Target, a DUF6984 family protein from Xanthomonas campestris: MNMRALYEFEKNLIDRVAESISGEAGVQLRLDARAASAVDCYSDYSKVSFIIDGYERPLYRGQRQFPAEIRAFDSDEEELTLNLYGDSNGRLFELEVIRWGGGQVISPRWDSLSIF

Starting minibinder, the first baseline: MDYDEEEYERILKKYMKELVEYLEEEPGFKIDEEDYDELYEIVKFNVDRRLKHNRDDIDEEELEDTVQRIVRQVAKMIKRAGDVREFLKKVFK

The structures and binding effects described here, however plausible, are computed rather than measured.

## Variant 1: I42V, R69F, I70E

Would the I42V, R69F, I70E variant bind more weakly than the baseline, or more strongly?

Prediction: More weakly, most likely. On binder helix 3, R69 hydrogen-bonds to target Q65 and I70 rests against target W100, which I42 on helix 2 only grazes. The variant cannot be placed reliably, but losing a hydrogen bond donor and putting a charge beside tryptophan could both hurt.

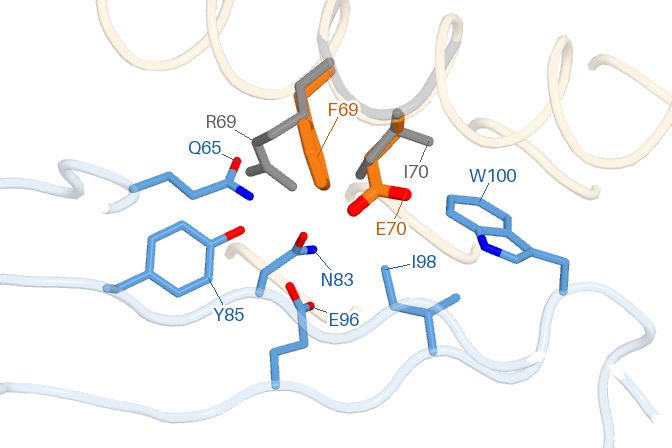
R69F and I70E on the baseline pose near target Q65 and W100, with old side chains gray, new ones orange and target residues blue. Throughout, dashed lines are the polar contacts of just the one model drawn; the text counts only contacts that most of the models share.

## Variant 2: R55A, D57N

Which label fits R55A with D57N: beneficial, detrimental or neutral?

Prediction: Neutral. Of these binder loop residues, only D57 brushes the target, at Y60, and neither replacement makes a lasting contact. There is apparently little to lose here, and the baseline stays.

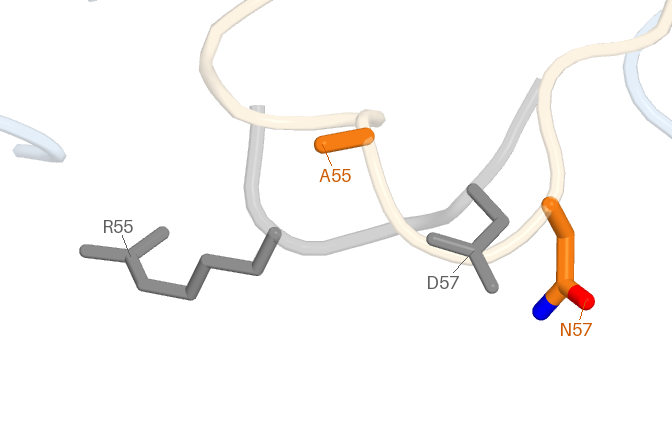
R55A and D57N, with the old binder laid onto the new pose and no target residue near enough to draw.

## Variant 3: I70V, Q73Y

If I70V and Q73Y were made, would binding suffer?

Prediction: Yes, it would. Both helix 3 residues lie against target W100, and Q73 also touches target T81 and hydrogen-bonds to N83. The variant's pose is uncertain; valine may reach too little, or tyrosine may crowd the site.

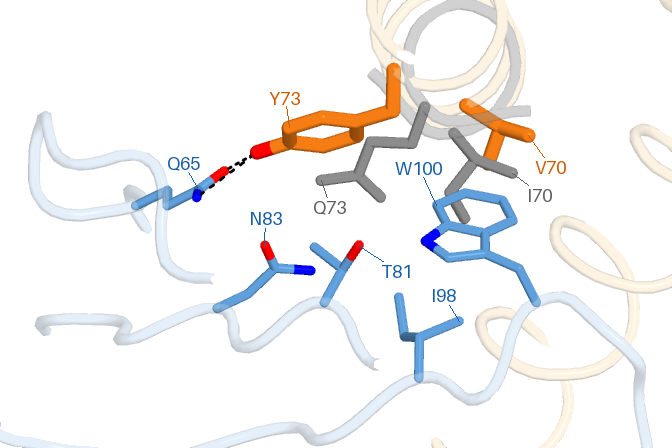
I70V and Q73Y near target T81, N83, I98 and W100.

## Variant 4: R69A, V91A

Would the binder bind better or worse after R69A and V91A?

Prediction: Worse, apparently. Alanine cannot reproduce R69's hydrogen bond to target Q65, and offers less surface where V91, on helix 4, meets target W100 and G101. Either loss could matter, though no dependable pose emerges.

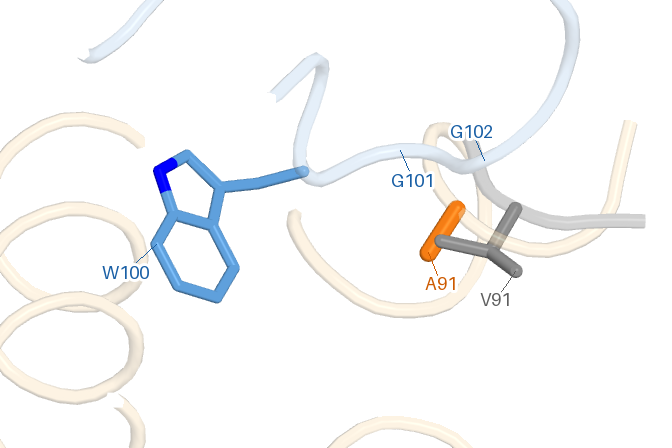
V91A on the baseline pose beside target W100, G101 and G102.

## Variant 5: R50N, N54E

How do R50N and N54E look for binding?

Prediction: Unremarkable, with binding about unchanged. On binder helix 2, R50 hydrogen-bonds to target Q63, touches Y85 and forms a salt bridge with E94, while binder loop residue N54 skims the surface. R50 may be more dispensable than it looks, though the variant's placement is unreliable. Neither mutation is kept.

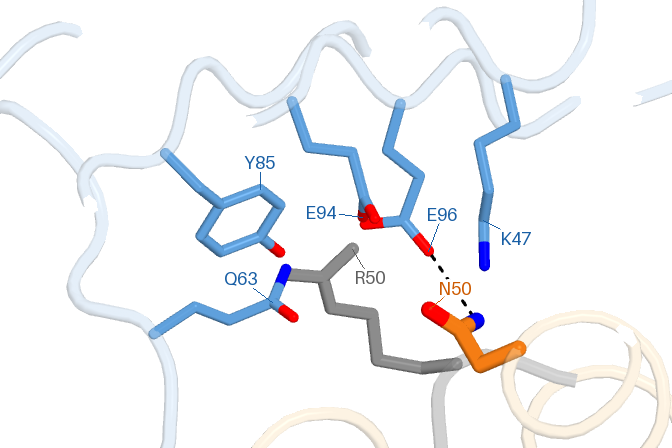
R50N among target K47, Q63, Y85, E94 and E96.

## Variant 6: N54K

Is N54K an improvement over the baseline?

Prediction: No, it's on par. The lysine sits near the similarly charged target K47, and the pose shifts. Binder R50 loses its bonds to target Q63 and E94, while binder R69 picks up Q63 and binder E62 meets target Y60. These changes may cancel out; the baseline stands.

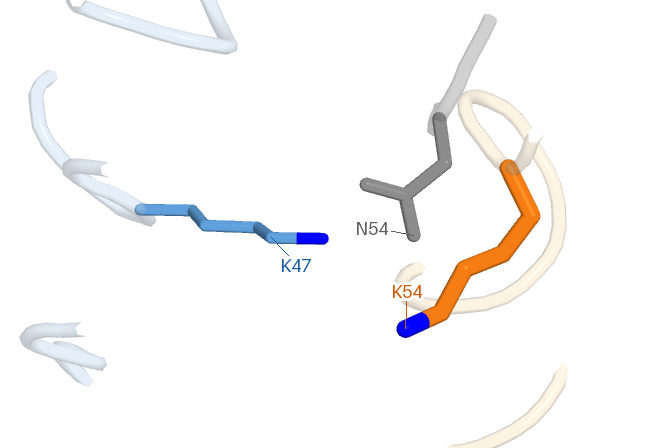
N54K beside target K47, with the old binder laid onto the new pose.

## Variant 7: R49K, M77E

Would the R49K, M77E variant bind more weakly or more strongly?

Prediction: More strongly, most likely. On helix 2, R49 only grazes target S46, whereas K49, in a shifted pose, forms a salt bridge with target D44 and a backbone hydrogen bond with Y42. On helix 3, M77 lies against target E79 and W100; E77 keeps W100, pairs with target R71 and hydrogen-bonds to T81. Either new charge pair could explain the gain, and both mutations enter the baseline.

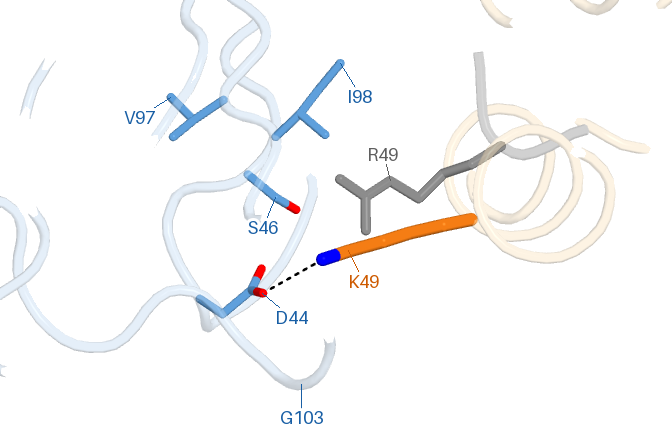
R49K near target D44 and S46.

## Variant 8: F45N, T66A, Q73N

Are F45N, T66A and Q73N together beneficial, detrimental or neutral?

Prediction: Beneficial. In the current pose Q73 touches only target W100; the shorter N73 adds contact with target I98 and a hydrogen bond to N83. Binder positions 45 and 66 make no persistent contact before or after, but cannot be ruled out as contributors. All three carry forward.

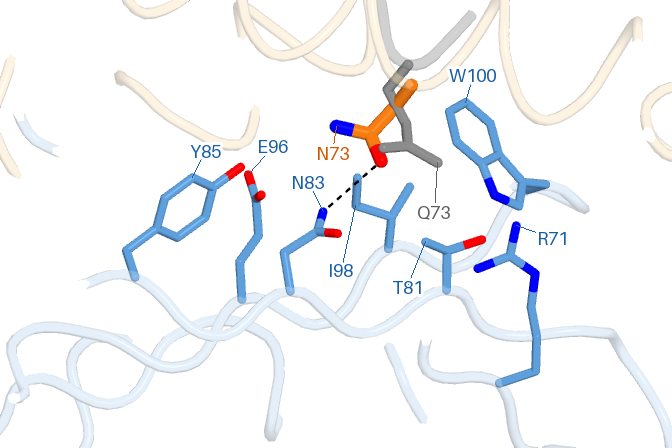
Q73N among target residues including N83, I98 and W100.

## Variant 9: I70M, F87Y

Would binding suffer with I70M and F87Y?

Prediction: No, it would hold steady. M70 settles against target I98, which I70 hardly reaches, and helix 4 position 87 meets target W100 with either ring. The mutations could be individually neutral or offset each other. The baseline is unchanged.

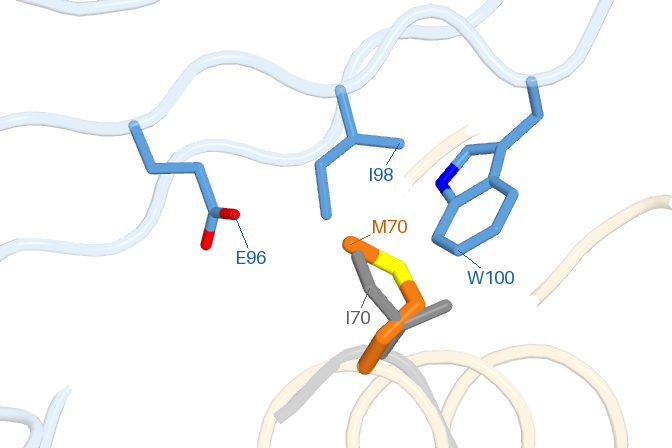
I70M near target E96, I98 and W100.

## Variant 10: I42K

Would binding be better or worse after I42K?

Prediction: Worse, apparently. Binder I42 now leans on target W100, and lysine trades that contact for a hydrogen bond to the tryptophan's backbone. The bond probably fails to repay the lost nonpolar packing.

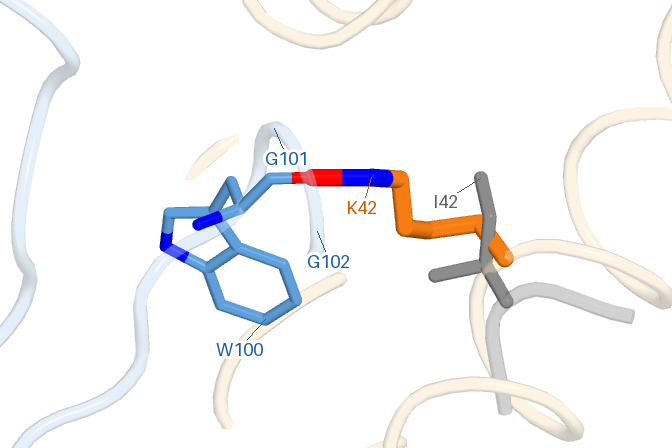
I42K beside target W100, G101 and G102.

## Variant 11: N73G

How does N73G look for binding?

Prediction: Unremarkable, with little change. Glycine gives up the bond to target N83, the contact with I98 and most of that with W100, while binder N46 comes to rest on W100. N73 stays, but its contacts seem dispensable, a reason not to credit it alone for variant 8.

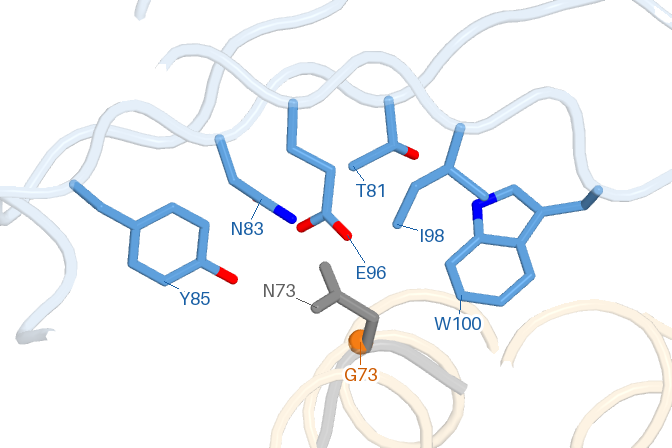
N73G near target N83, I98 and W100.

## Variant 12: E61Q, E77A, R80K

Does the E61Q, E77A, R80K variant improve on the baseline?

Prediction: No, it's a step backward. Helix 3 loses salt bridges from E61 to target R61, E77 to target R71 and R80 to target E79, along with E77's hydrogen bond to target T81. Poorer charge pairing is the likely cause, though no single mutation can be blamed.

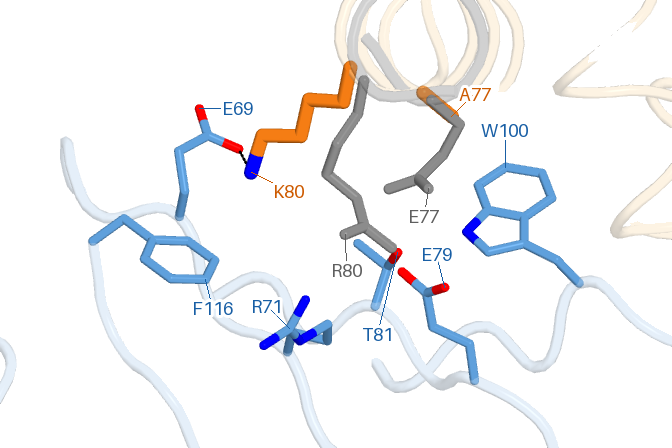
E77A and R80K near target E69, R71, E79, T81 and W100.

## Variant 13: F87Y

Would F87Y alone weaken or strengthen binding?

Prediction: Weaken it, most likely. F87 sits against target W100, but Y87 scarcely reaches it, perhaps because the added hydroxyl needs room or water. This suggests that I70M offsets a cost in variant 9.

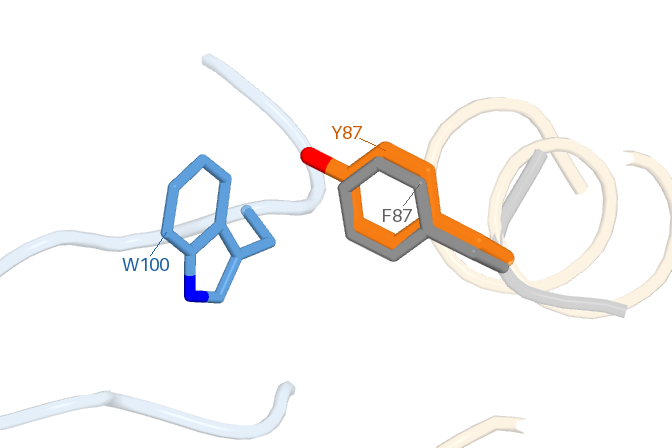
F87Y beside target W100.

## Variant 14: N46H, R50S

Which label fits N46H with R50S: beneficial, detrimental or neutral?

Prediction: Beneficial. On helix 2, position 46 only brushes target I98 and W100 either way. S50 gives up arginine's salt bridges to target E94 and E96, keeps a backbone hydrogen bond with Y42 and adds hydrogen bonds with K47. Binder K52 also gains a backbone bond with target Y42. A small polar residue may allow a closer fit, though its effect is not isolated. Both mutations are kept.

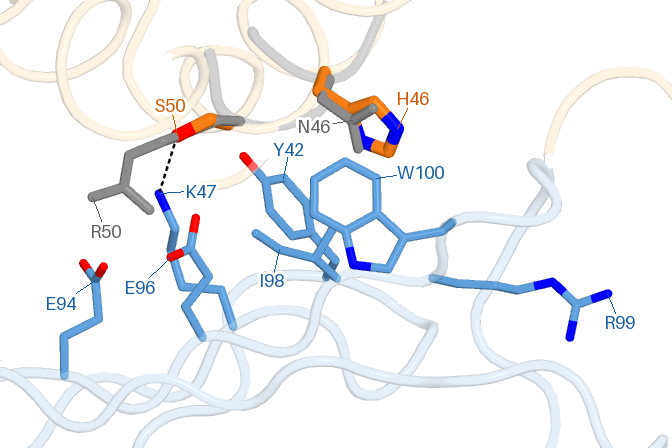
N46H and R50S near target Y42, K47, E94, E96 and W100.

## Variant 15: K52E

If K52E were made, would binding suffer?

Prediction: No, it would actually improve. Either residue at this helix 2 position lies against target Y42 and makes a backbone hydrogen bond with it, so the contacts do not explain the gain. Longer-range electrostatics might. E52 joins the baseline.

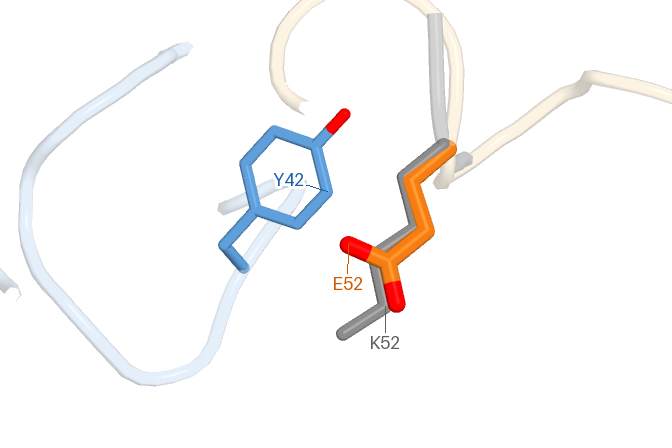
K52E beside target Y42.

## Variant 16: I70M

Would the binder bind better or worse after I70M alone?

Prediction: Better. I70 merely skims target E96, whereas the longer, more flexible methionine reaches target I98. Added hydrophobic contact is a plausible cause, consistent with variants 9 and 13. M70 carries forward.

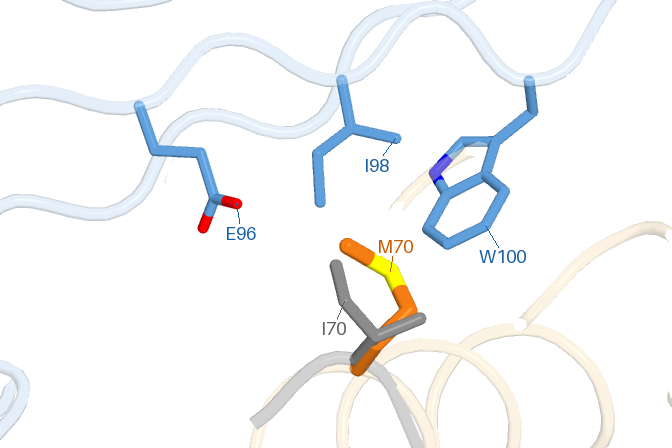
I70M with target E96, I98 and W100.

## Variant 17: H53D

How does H53D look for binding?

Prediction: Very poor; binding deteriorates sharply. In the binder's loop, H53 nestles among target C41, Y42 and K47 and hydrogen-bonds to Y42. Aspartate retains only packing against Y42. Binder S50 also loses a bond to target K47, and binder E52 loses its hold on Y42, suggesting that the histidine ring organizes this whole patch.

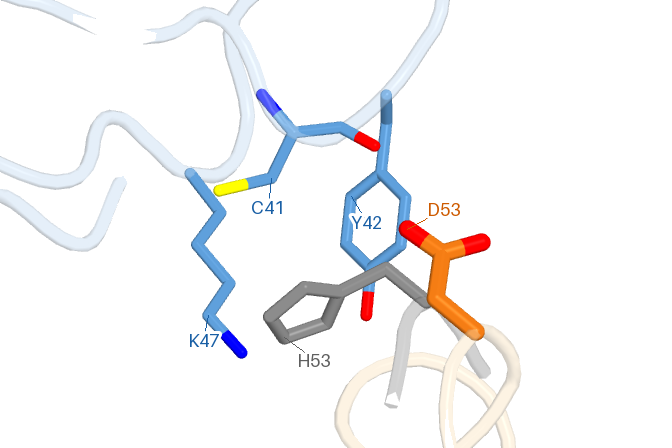
H53D among target C41, Y42 and K47.

## Variant 18: E52K, E62D, V91M

Is the E52K, E62D, V91M variant an improvement?

Prediction: No, it's a large step backward. D62 keeps the contact with target Y60, and M91 meets target W100 more fully. K52 still touches target Y42, but binder positions 50, 52 and 53 each lose a hydrogen bond with it. Reversing variant 15 probably contributes, though it may not account for the whole drop.

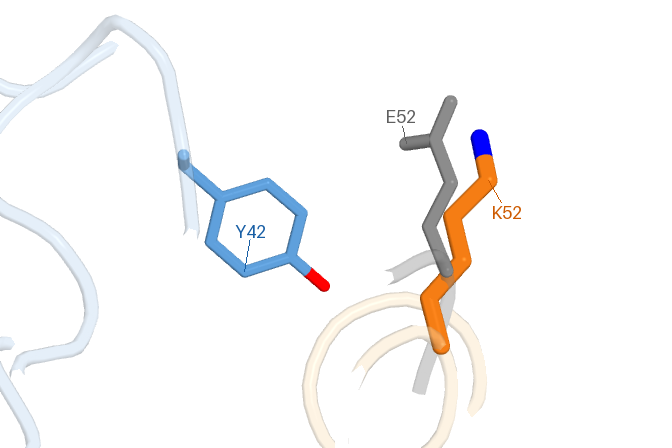
E52K beside target Y42.

## What the predictions favor

The best design is variant 16, carrying F45N, N46H, R49K, R50S, K52E, T66A, I70M, Q73N and M77E. It is predicted to bind far better than the start, with a confidently modelled interface.

Final sequence: MDYDEEEYERILKKYMKELVEYLEEEPGFKIDEEDYDELYEIVKNHVDKSLEHNRDDIDEEELEDAVQRMVRNVAKEIKRAGDVREFLKKVFK

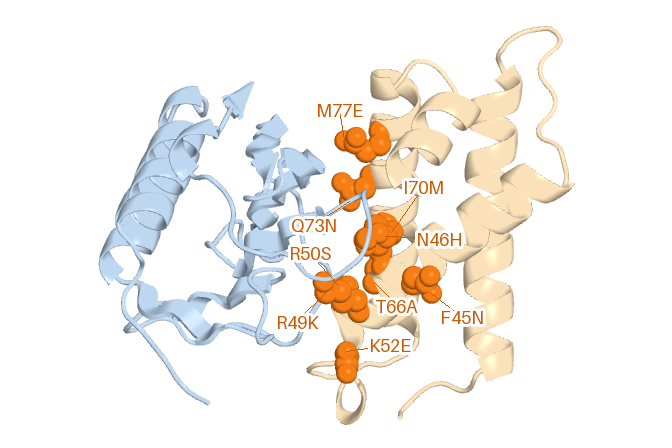
The final complex, with the target pale blue, the binder pale orange and side chains that differ from the start as orange spheres.

Around target Y42, D44 and K47, the predictions favor histidine at binder position 53 and glutamate over lysine at 52. Lysine at 49 and a small polar serine at 50 also look suitable, though each arrives with another mutation.

Around target I98 and W100, they favor nonpolar packing: methionine at binder position 70 and phenylalanine at 87, with the untested V74 alongside. Position 73 tolerates even glycine. At the polar rim, binder E77 hydrogen-bonds to target T81, and binder K76, K90 and K93 pair with target E69, E79 and E78, respectively.

The predictions argue against lysine at binder position 42, tyrosine at 87, and removing helix 3's salt bridges together. Above all, they disfavor changes that disturb the hydrogen bonds around target Y42 and K47, such as aspartate at binder position 53.